# Fitting a nanobody to a nucleotidyl transferase domain

How can one binder cover oily side chains while satisfying nearby charges and exposed backbone? That is the problem posed by this site on a polymerase nucleotidyl transferase domain-containing protein from unclassified Chloroflexota. All structures and outcomes here are computed predictions, and real binding may differ.

Target: MKTKWPKKATPQQRAATEELLRRINAKYPGRILSTVLFGSVARGDFTPDSDIDVLVVTEKLDTDLKWDIWGVGSEVSLEFDVLFNLHVYPRALWESLRAKRKTIWRNVEQDGVELTLKPVPA

Starting nanobody: QVQLQESGGGLVQAGGSLRLSCAASGISISGNLLAWYRQTPGKQRERIAIIFGNDTTRYVDSVKGRFTISRDDAKNTMYLQMNSLIPEDTAVYYCNLQVNGEYETLKFWGRGTQVTVSS

Modelled complex:
């Protein structure tokens, strides 16, 4: 899986995605196992109406965590004037989709860019 | 089957007002994110107003103070009150509903309604 931010993606798309990651990890430290950019933005073939597709894999997923991640996505979308399409899965389900080679897993494997946060300087 | 239907568009003189409606069927709007977009020919579709599930609202600068987004969950309908209209507001206006599905965001669009503001 790739780790470099796609060159064709806009600075605004990158800034919005980094802010999303920063907020969800700050609010739920240790709960977010993996975050992956995929879809047209990761491929570089997006249009102005394209969503930013982001996979979020959590250790466990309850209603409160799902609502908060979705809420952060909505807030950042408005602040940065972008659209997110968030895909939020608990690890057990994600591993099941992987084992069965389901379409969402194949799409992420083909196009995915694994996202990492830069540490906040001390 | 989810459908969004805009209404209330039309021709209005500059300085006038219109109220757009977006009626949803096949899904509840309660607790979900709703937005109004507009598009002029040759330009990108622009999100101009948003109302969150908790009824917090946000607007782009070009419509702040003139446009008001609201919702009536009992009627399953969202509204856009547009006051002090100017010719630059001429566009096709679309409603958008975002629903948190089980594992992904689901997005639904209306067909659009034309608003034309004459000088």
């Amino acid at each position: 899986m790739k780790t470099k931010w796609p060159k064709k993606a806009t600075p605004q798309q990158r800034a919005a995605t980094e802010e999303l990651l920063r907020r969800i990890n700050a609010k739920y430290p240790g709960r977010i196992l993996s975050t992956v950019l995929f879809g047209s933005v990761a491929r570089g073939d997006f249009t102005p109406d394209s969503d930013i597709d982001v996979l979020v894999v959590t250790e466990k997923l309850d209603t409160d965590l799902k609502w908060d991640i979705w809420g952060v996505g909505s807030e950042v979308s408005l602040e940065f004037d972008v659209l997110f399409n968030l895909h939020v899965y608990p690890r057990a389900l994600w591993e099941s989709l992987r084992a069965k080679r389901k379409t969402i897993w194949r799409n992420v494997e083909q196009d995915g860019v694994e996202l990492t946060l830069k540490p906040v300087p001390a | 089957q989810v459908q969004l239907q805009e209404s209330g568009g039309g021709l209005v003189q500059a300085g006038g007002s219109l109220r757009l409606s977006c009626a949803a069927s096949g899904i509840s709007i309660s607790g979900n994110l709703l937005a109004w977009y507009r598009q002029t020919p040759g330009k990108q579709r622009e999100r101009i107003a948003i109302i969150f599930g908790n009824d917090t609202t946000r607007y782009v600068d070009s419509v702040k103070g003139r446009f008001t987004i609201s919702r009536d969950d009992a009627k399953n309908t969202m509204y856009l009150q547009m006051n002090s209209l100017i010719p630059e507001d001429t566009a096709v206006y679309y409603c958008n509903l975002q629903v948190n599905g089980e594992y992904e965001t689901l997005k639904f669009w209306g067909r659009g309604t034309q608003v034309t503001v004459s000088s």

Numbering is sequential along each chain. Residues belong to the nanobody unless assigned to the target, and each variant is compared with the working design, the best so far.

## The binding loops

What happens when Gly31Ile, Arg58Ile, Asn100Ala and Glu104Tyr come together? The variant is inferior by the score and has no reliable pose. Gly31 in CDR1 has no steady partner, but Arg58 in CDR2 rests on target Leu78, and CDR3's Asn100 and Glu104 meet target Trp70 and His87. Any of the mutations could be responsible.

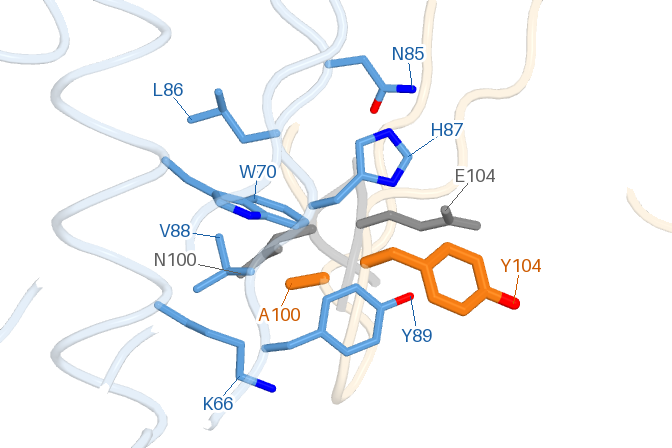
Glu104Tyr and Asn100Ala near target Trp70 and His87, with old side chains gray, new ones orange and target residues blue. These views use one predicted model apiece and draw its polar contacts as dashes; the discussion ignores those that don't recur across predictions.

How do Glu104Phe and Lys107Tyr fare in CDR3? The modelled interaction gets weaker, and the placement becomes uncertain. Phenylalanine cannot repeat Glu104's hydrogen bond to target His87, nor tyrosine Lys107's salt bridge to target Asp51, so lost polar pairing is a plausible cause.

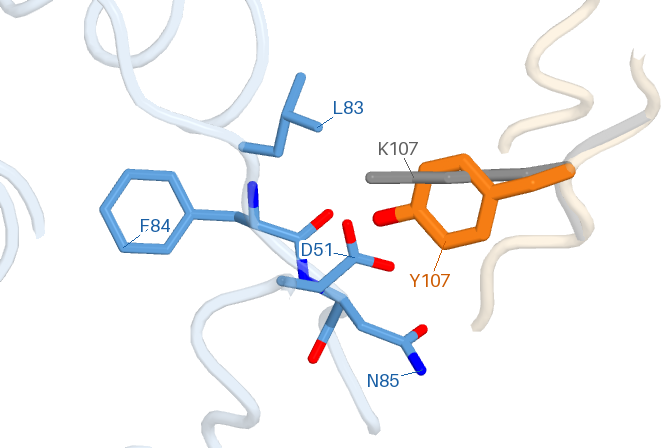
Lys107Tyr laid onto the earlier pose, near target Asp51 and Leu83.

Does one added hydroxyl, Phe52Tyr, matter? This variant is superior by the score and becomes the working design. Both rings lie against Leu78 on a target helix, while Arg58 gains a contact with target Asp81. The hydroxyl shows no hydrogen bond to the target, so its role is unclear.

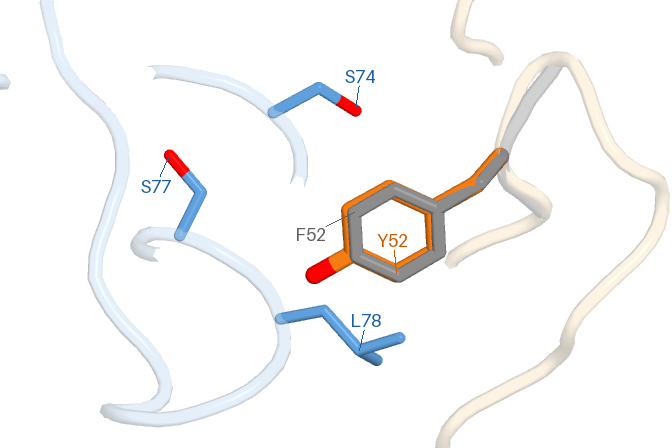
Phe52Tyr near target Ser74, Ser77 and Leu78, with the old binder laid onto the new pose.

What about Thr56Met with Glu102Gln? The predicted interaction weakens, leaving no trustworthy pose. Thr56 in CDR2 touches target Leu78, and Glu102 in CDR3 makes a backbone hydrogen bond with target Lys66. Methionine may crowd its site, or the negative charge near that lysine may be missed.

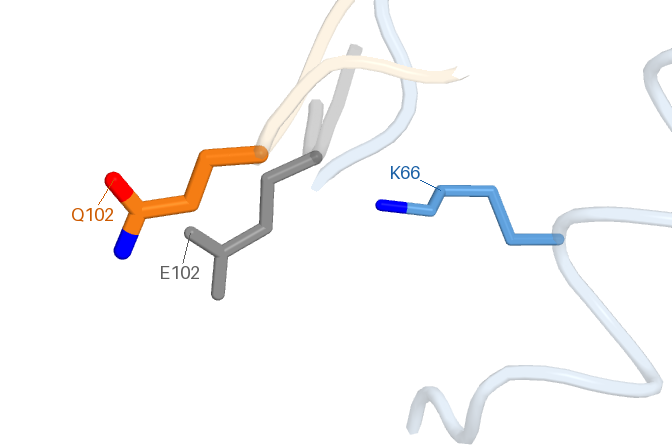
Glu102Gln beside target Lys66.

## Positions facing the target's leucines and tryptophans

Can Tyr52Arg and Tyr103Met stand in for two rings? The result is far inferior by the score, with no dependable pose. Tyr52 covers target Leu78, while CDR3's Tyr103 nestles among target Leu61, Tyr89, Pro90 and Leu93 and pairs its backbone with target Val88. Flexible chains probably fill these oily sites less well.

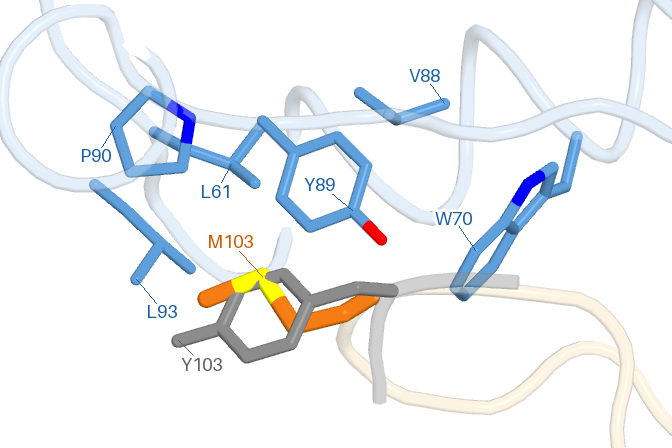
Tyr103Met among target Leu61, Tyr89, Pro90 and Leu93.

What do the charges of Asn100Asp and Tyr103Arg bring? The modelled interaction gets much weaker, and the nanobody finds no settled position. Asn100's contact with target Trp70 and Tyr103's pocket both involve largely nonpolar surface, where stripping water from a charge is likely costly.

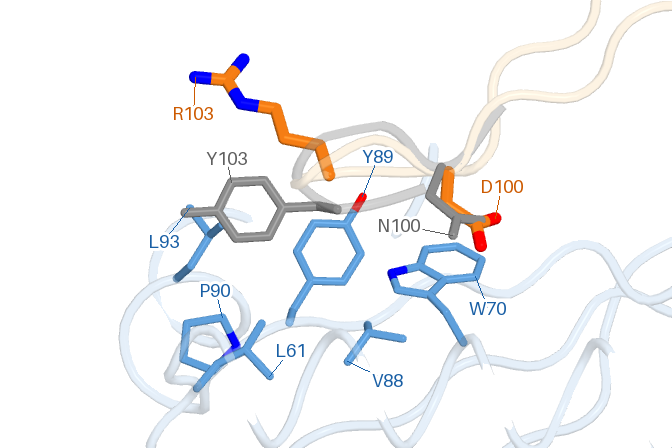
Tyr103Arg and Asn100Asp laid onto the earlier pose, near target Trp70, Tyr89 and Leu93.

How do the smaller side chains of Tyr52Ser and Asn100Val do? They prove far inferior by the score, and the pose is unresolved. Serine offers little to cover target Leu78, and valine changes the shape presented to target Trp70. Either could contribute.

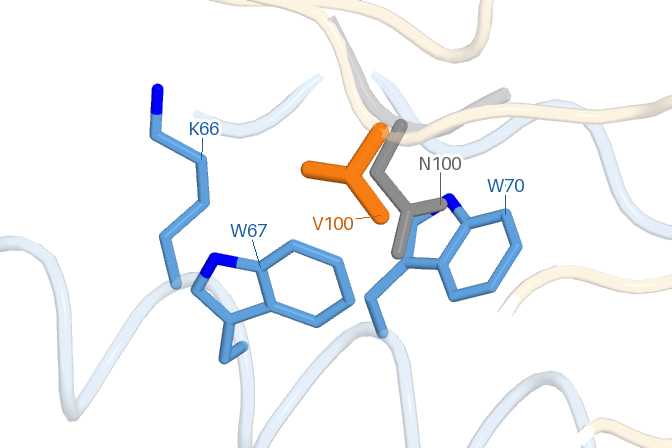
Asn100Val near target Lys66, Trp67 and Trp70.

And Tyr52Asp with Gly101Pro? The predicted interaction is much weaker, without a convincing arrangement. Aspartate would put a charge against target Leu78. Gly101 only grazes target Trp70, but proline could distort CDR3 by restricting its backbone.

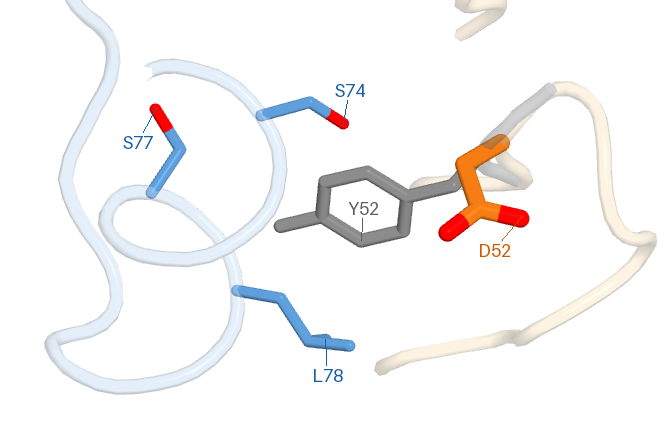
Tyr52Asp laid onto the earlier pose, near target Ser74, Ser77 and Leu78.

What if Asn100Phe adds a ring while Tyr103Asp removes one? By the score this is far inferior, and no clear pose emerges. Phenylalanine might suit target Trp70, but any benefit could be masked by a short, charged aspartate in the pocket around target Tyr89.

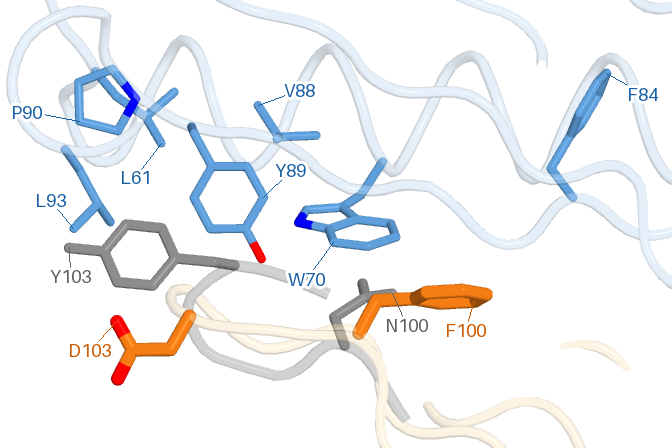
Tyr103Asp and Asn100Phe laid onto the earlier pose, near target Trp70, Tyr89 and Pro90.

What does Asn100Lys do alone? The modelled interaction gets weaker. Lysine keeps the contact with target Trp70 and also reaches target Trp67, yet Thr105 loses its hydrogen bonds to target Leu86 and its contact with target Asn85. The longer chain apparently gains surface at the expense of strand pairing.

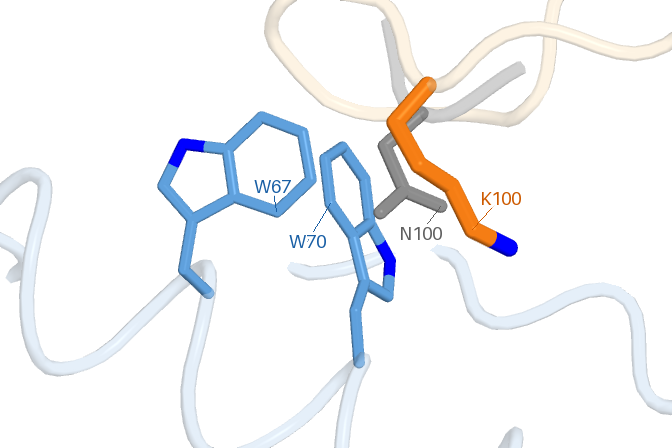
Asn100Lys beside target Trp67 and Trp70.

## CDR3 along the target's strands

How does Gln98Arg with Glu102Asp compare? It is superior by the score, and both mutations enter the working design. Arg98 keeps glutamine's hydrogen bond to the backbone of target Phe84, and adds packing on target Leu83 and a salt bridge to target Asp51. Asp102 keeps the backbone hydrogen bond with target Lys66 and adds a salt bridge to it. Either new charge pair may explain the gain.

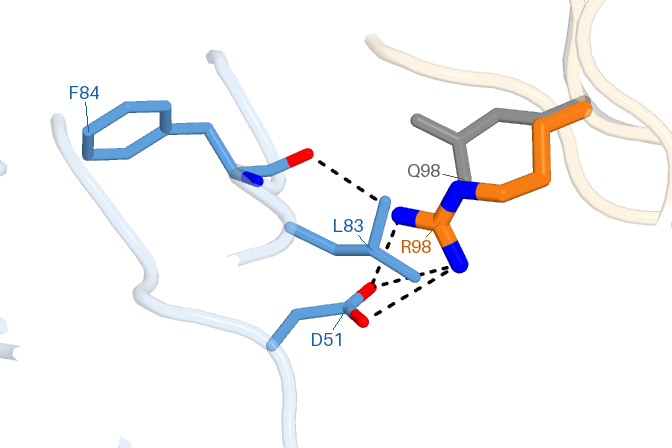
Gln98Arg near target Asp51, Leu83 and Phe84.

What comes of a larger ring, Tyr103Trp? The predicted interaction weakens. Tryptophan retains most of tyrosine's contacts but misses target Leu61. Thr105 gains a backbone hydrogen bond with target Asn85 while losing its bonds to target Leu86 and its contact with target Trp70, suggesting that the extra bulk displaces the loop.

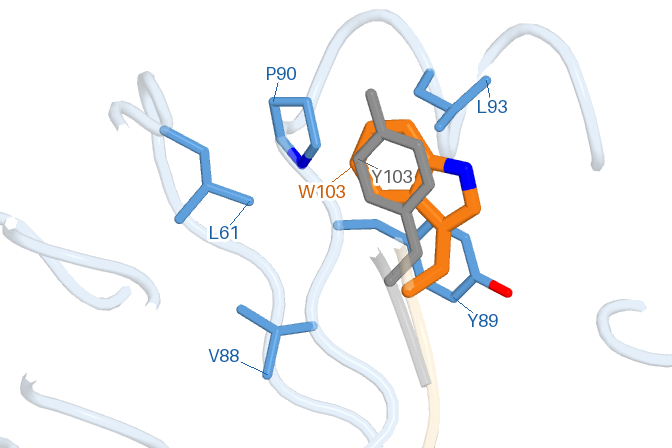
Tyr103Trp among target Leu61, Tyr89, Pro90 and Leu93.

How are two acids, Tyr52Glu and Arg98Glu, received? The variant is far inferior by the score and cannot be placed reliably. Glu98 would face target Asp51 with like charge instead of a salt bridge, and Glu52 would be a poor cover for target Leu78.

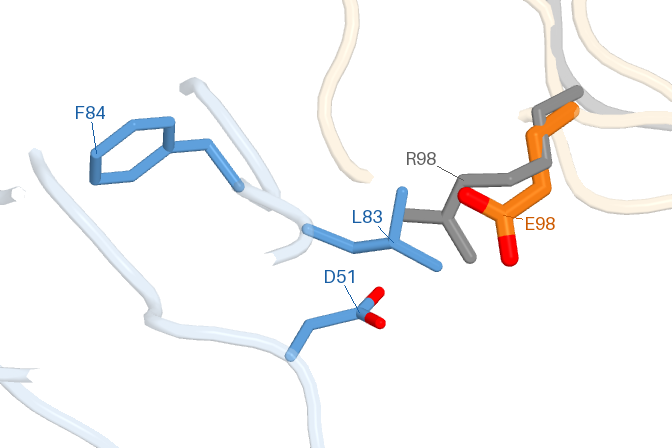
Arg98Glu laid onto the earlier pose, near target Asp51, Leu83 and Phe84.

## Contacts across the strands and helix

What follows from Leu33Phe, Tyr52Ile, Arg98Asn and Glu104Gln? The modelled interaction becomes much weaker, and the pose is in doubt. Asn98 cannot form a salt bridge with target Asp51, and Phe33 adds bulk where CDR1 brushes target Leu83. The contacts with target Leu78 and His87 may change too, so no single mutation can be blamed.

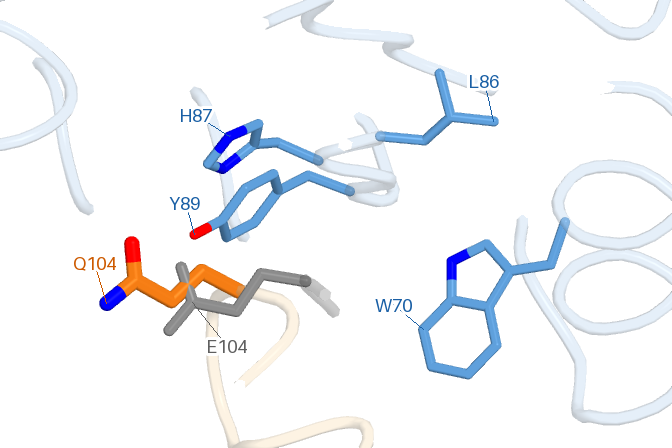
Glu104Gln near target Leu86, His87 and Tyr89.

What is the effect of Glu104Pro? It is inferior by the score. Proline abandons target His87, and the pose shifts. Tyr52 gains target Ser74 and Ser77, and Gly101 bonds with target Asn85, but Thr56 loses target Leu78, as Arg58 does its hydrogen bond there and Asp102 its backbone bond with target Lys66. A rigid, nonpolar ring seems ill suited here.

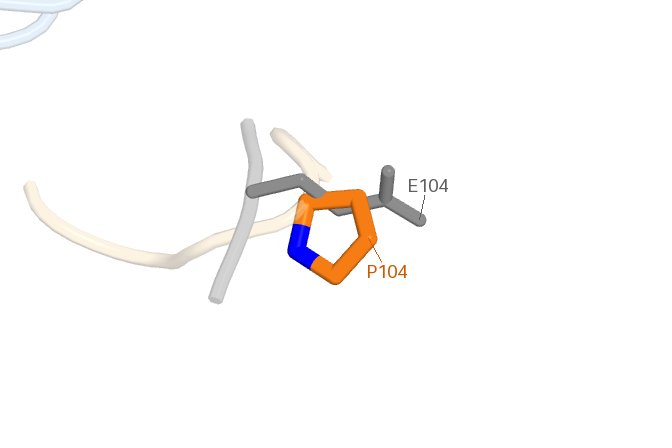
Glu104Pro with the old binder laid onto the new pose and no target residue close enough to draw.

Where do Tyr52Ile, Asp55Gly, Asp102Glu and Glu104Thr lead? The variant is far superior by the score and becomes the working design. Ile52 packs on target Ser74 and Glu75 as well as Leu78. Thr104 keeps glutamate's contacts with target His87 and adds a hydrogen bond to the backbone of target Leu86. Position 55 has no steady partner before or after, and the restored Glu102 only skims target Lys66, giving up aspartate's bonds.

Elsewhere, Gly31 bonds with target Trp70, framework Arg47 forms a salt bridge with target Asp81, and Asn100 reaches target Trp67, although Arg98 loses its bond to target Phe84. The credit cannot be divided, and Tyr52Ile also appeared in a losing variant, so context evidently matters.

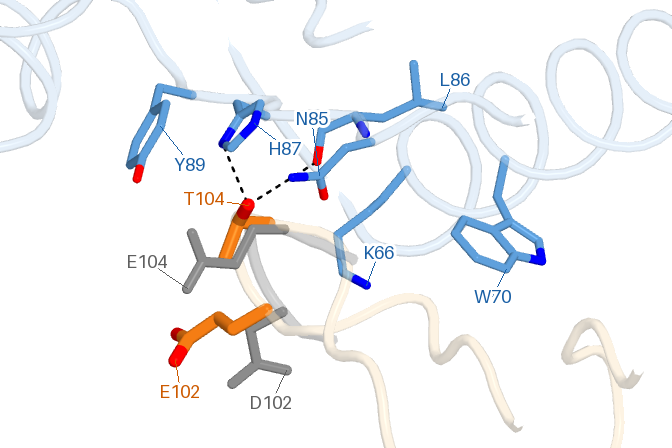
Glu104Thr and Asp102Glu near target Lys66, Leu86 and His87.

## What this target wants

That variant is the best overall, far superior to the start by the score and with a confidently predicted interface. Its net mutations are Phe52Ile, Asp55Gly, Gln98Arg and Glu104Thr.

Final nanobody: QVQLQESGGGLVQAGGSLRLSCAASGISISGNLLAWYRQTPGKQRERIAIIIGNGTTRYVDSVKGRFTISRDDAKNTMYLQMNSLIPEDTAVYYCNLRVNGEYTTLKFWGRGTQVTVSS

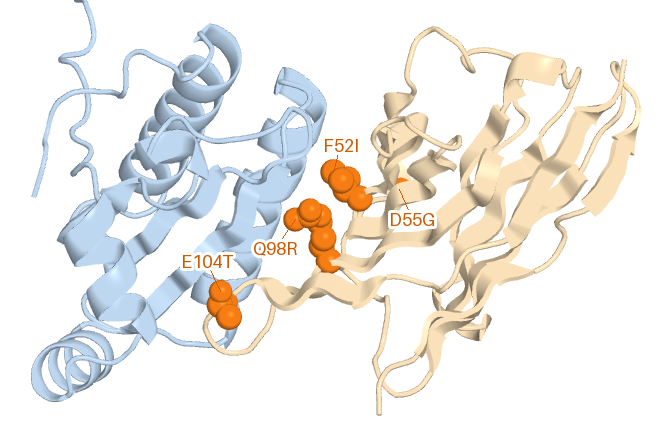
The final complex, with the target pale blue, the binder pale orange and side chains that differ from the start as orange spheres.

The predictions favor a CDR3 whose backbone pairs with target Val88 and Leu86 through Tyr103 and Thr105. Tyrosine fits best among the residues tried at 103, a small polar threonine at 104 serves target His87 and Leu86, and asparagine at 100 lies against the target's tryptophans.

Around this core, they favor isoleucine or tyrosine at 52 over target Leu78, with positive side chains facing the target's acids: Arg98 and Lys107 at Asp51, and Arg47 and Arg58 at Asp81. A salt bridge from 102 appears dispensable.

Avoid lysine at 100, tryptophan at 103 and proline at 104, each unfavorable alone. Charges at 52 or 103, rings at 104 and an acid at 98 also look unfavorable, though they appear only in combination with other mutations, apart from that proline.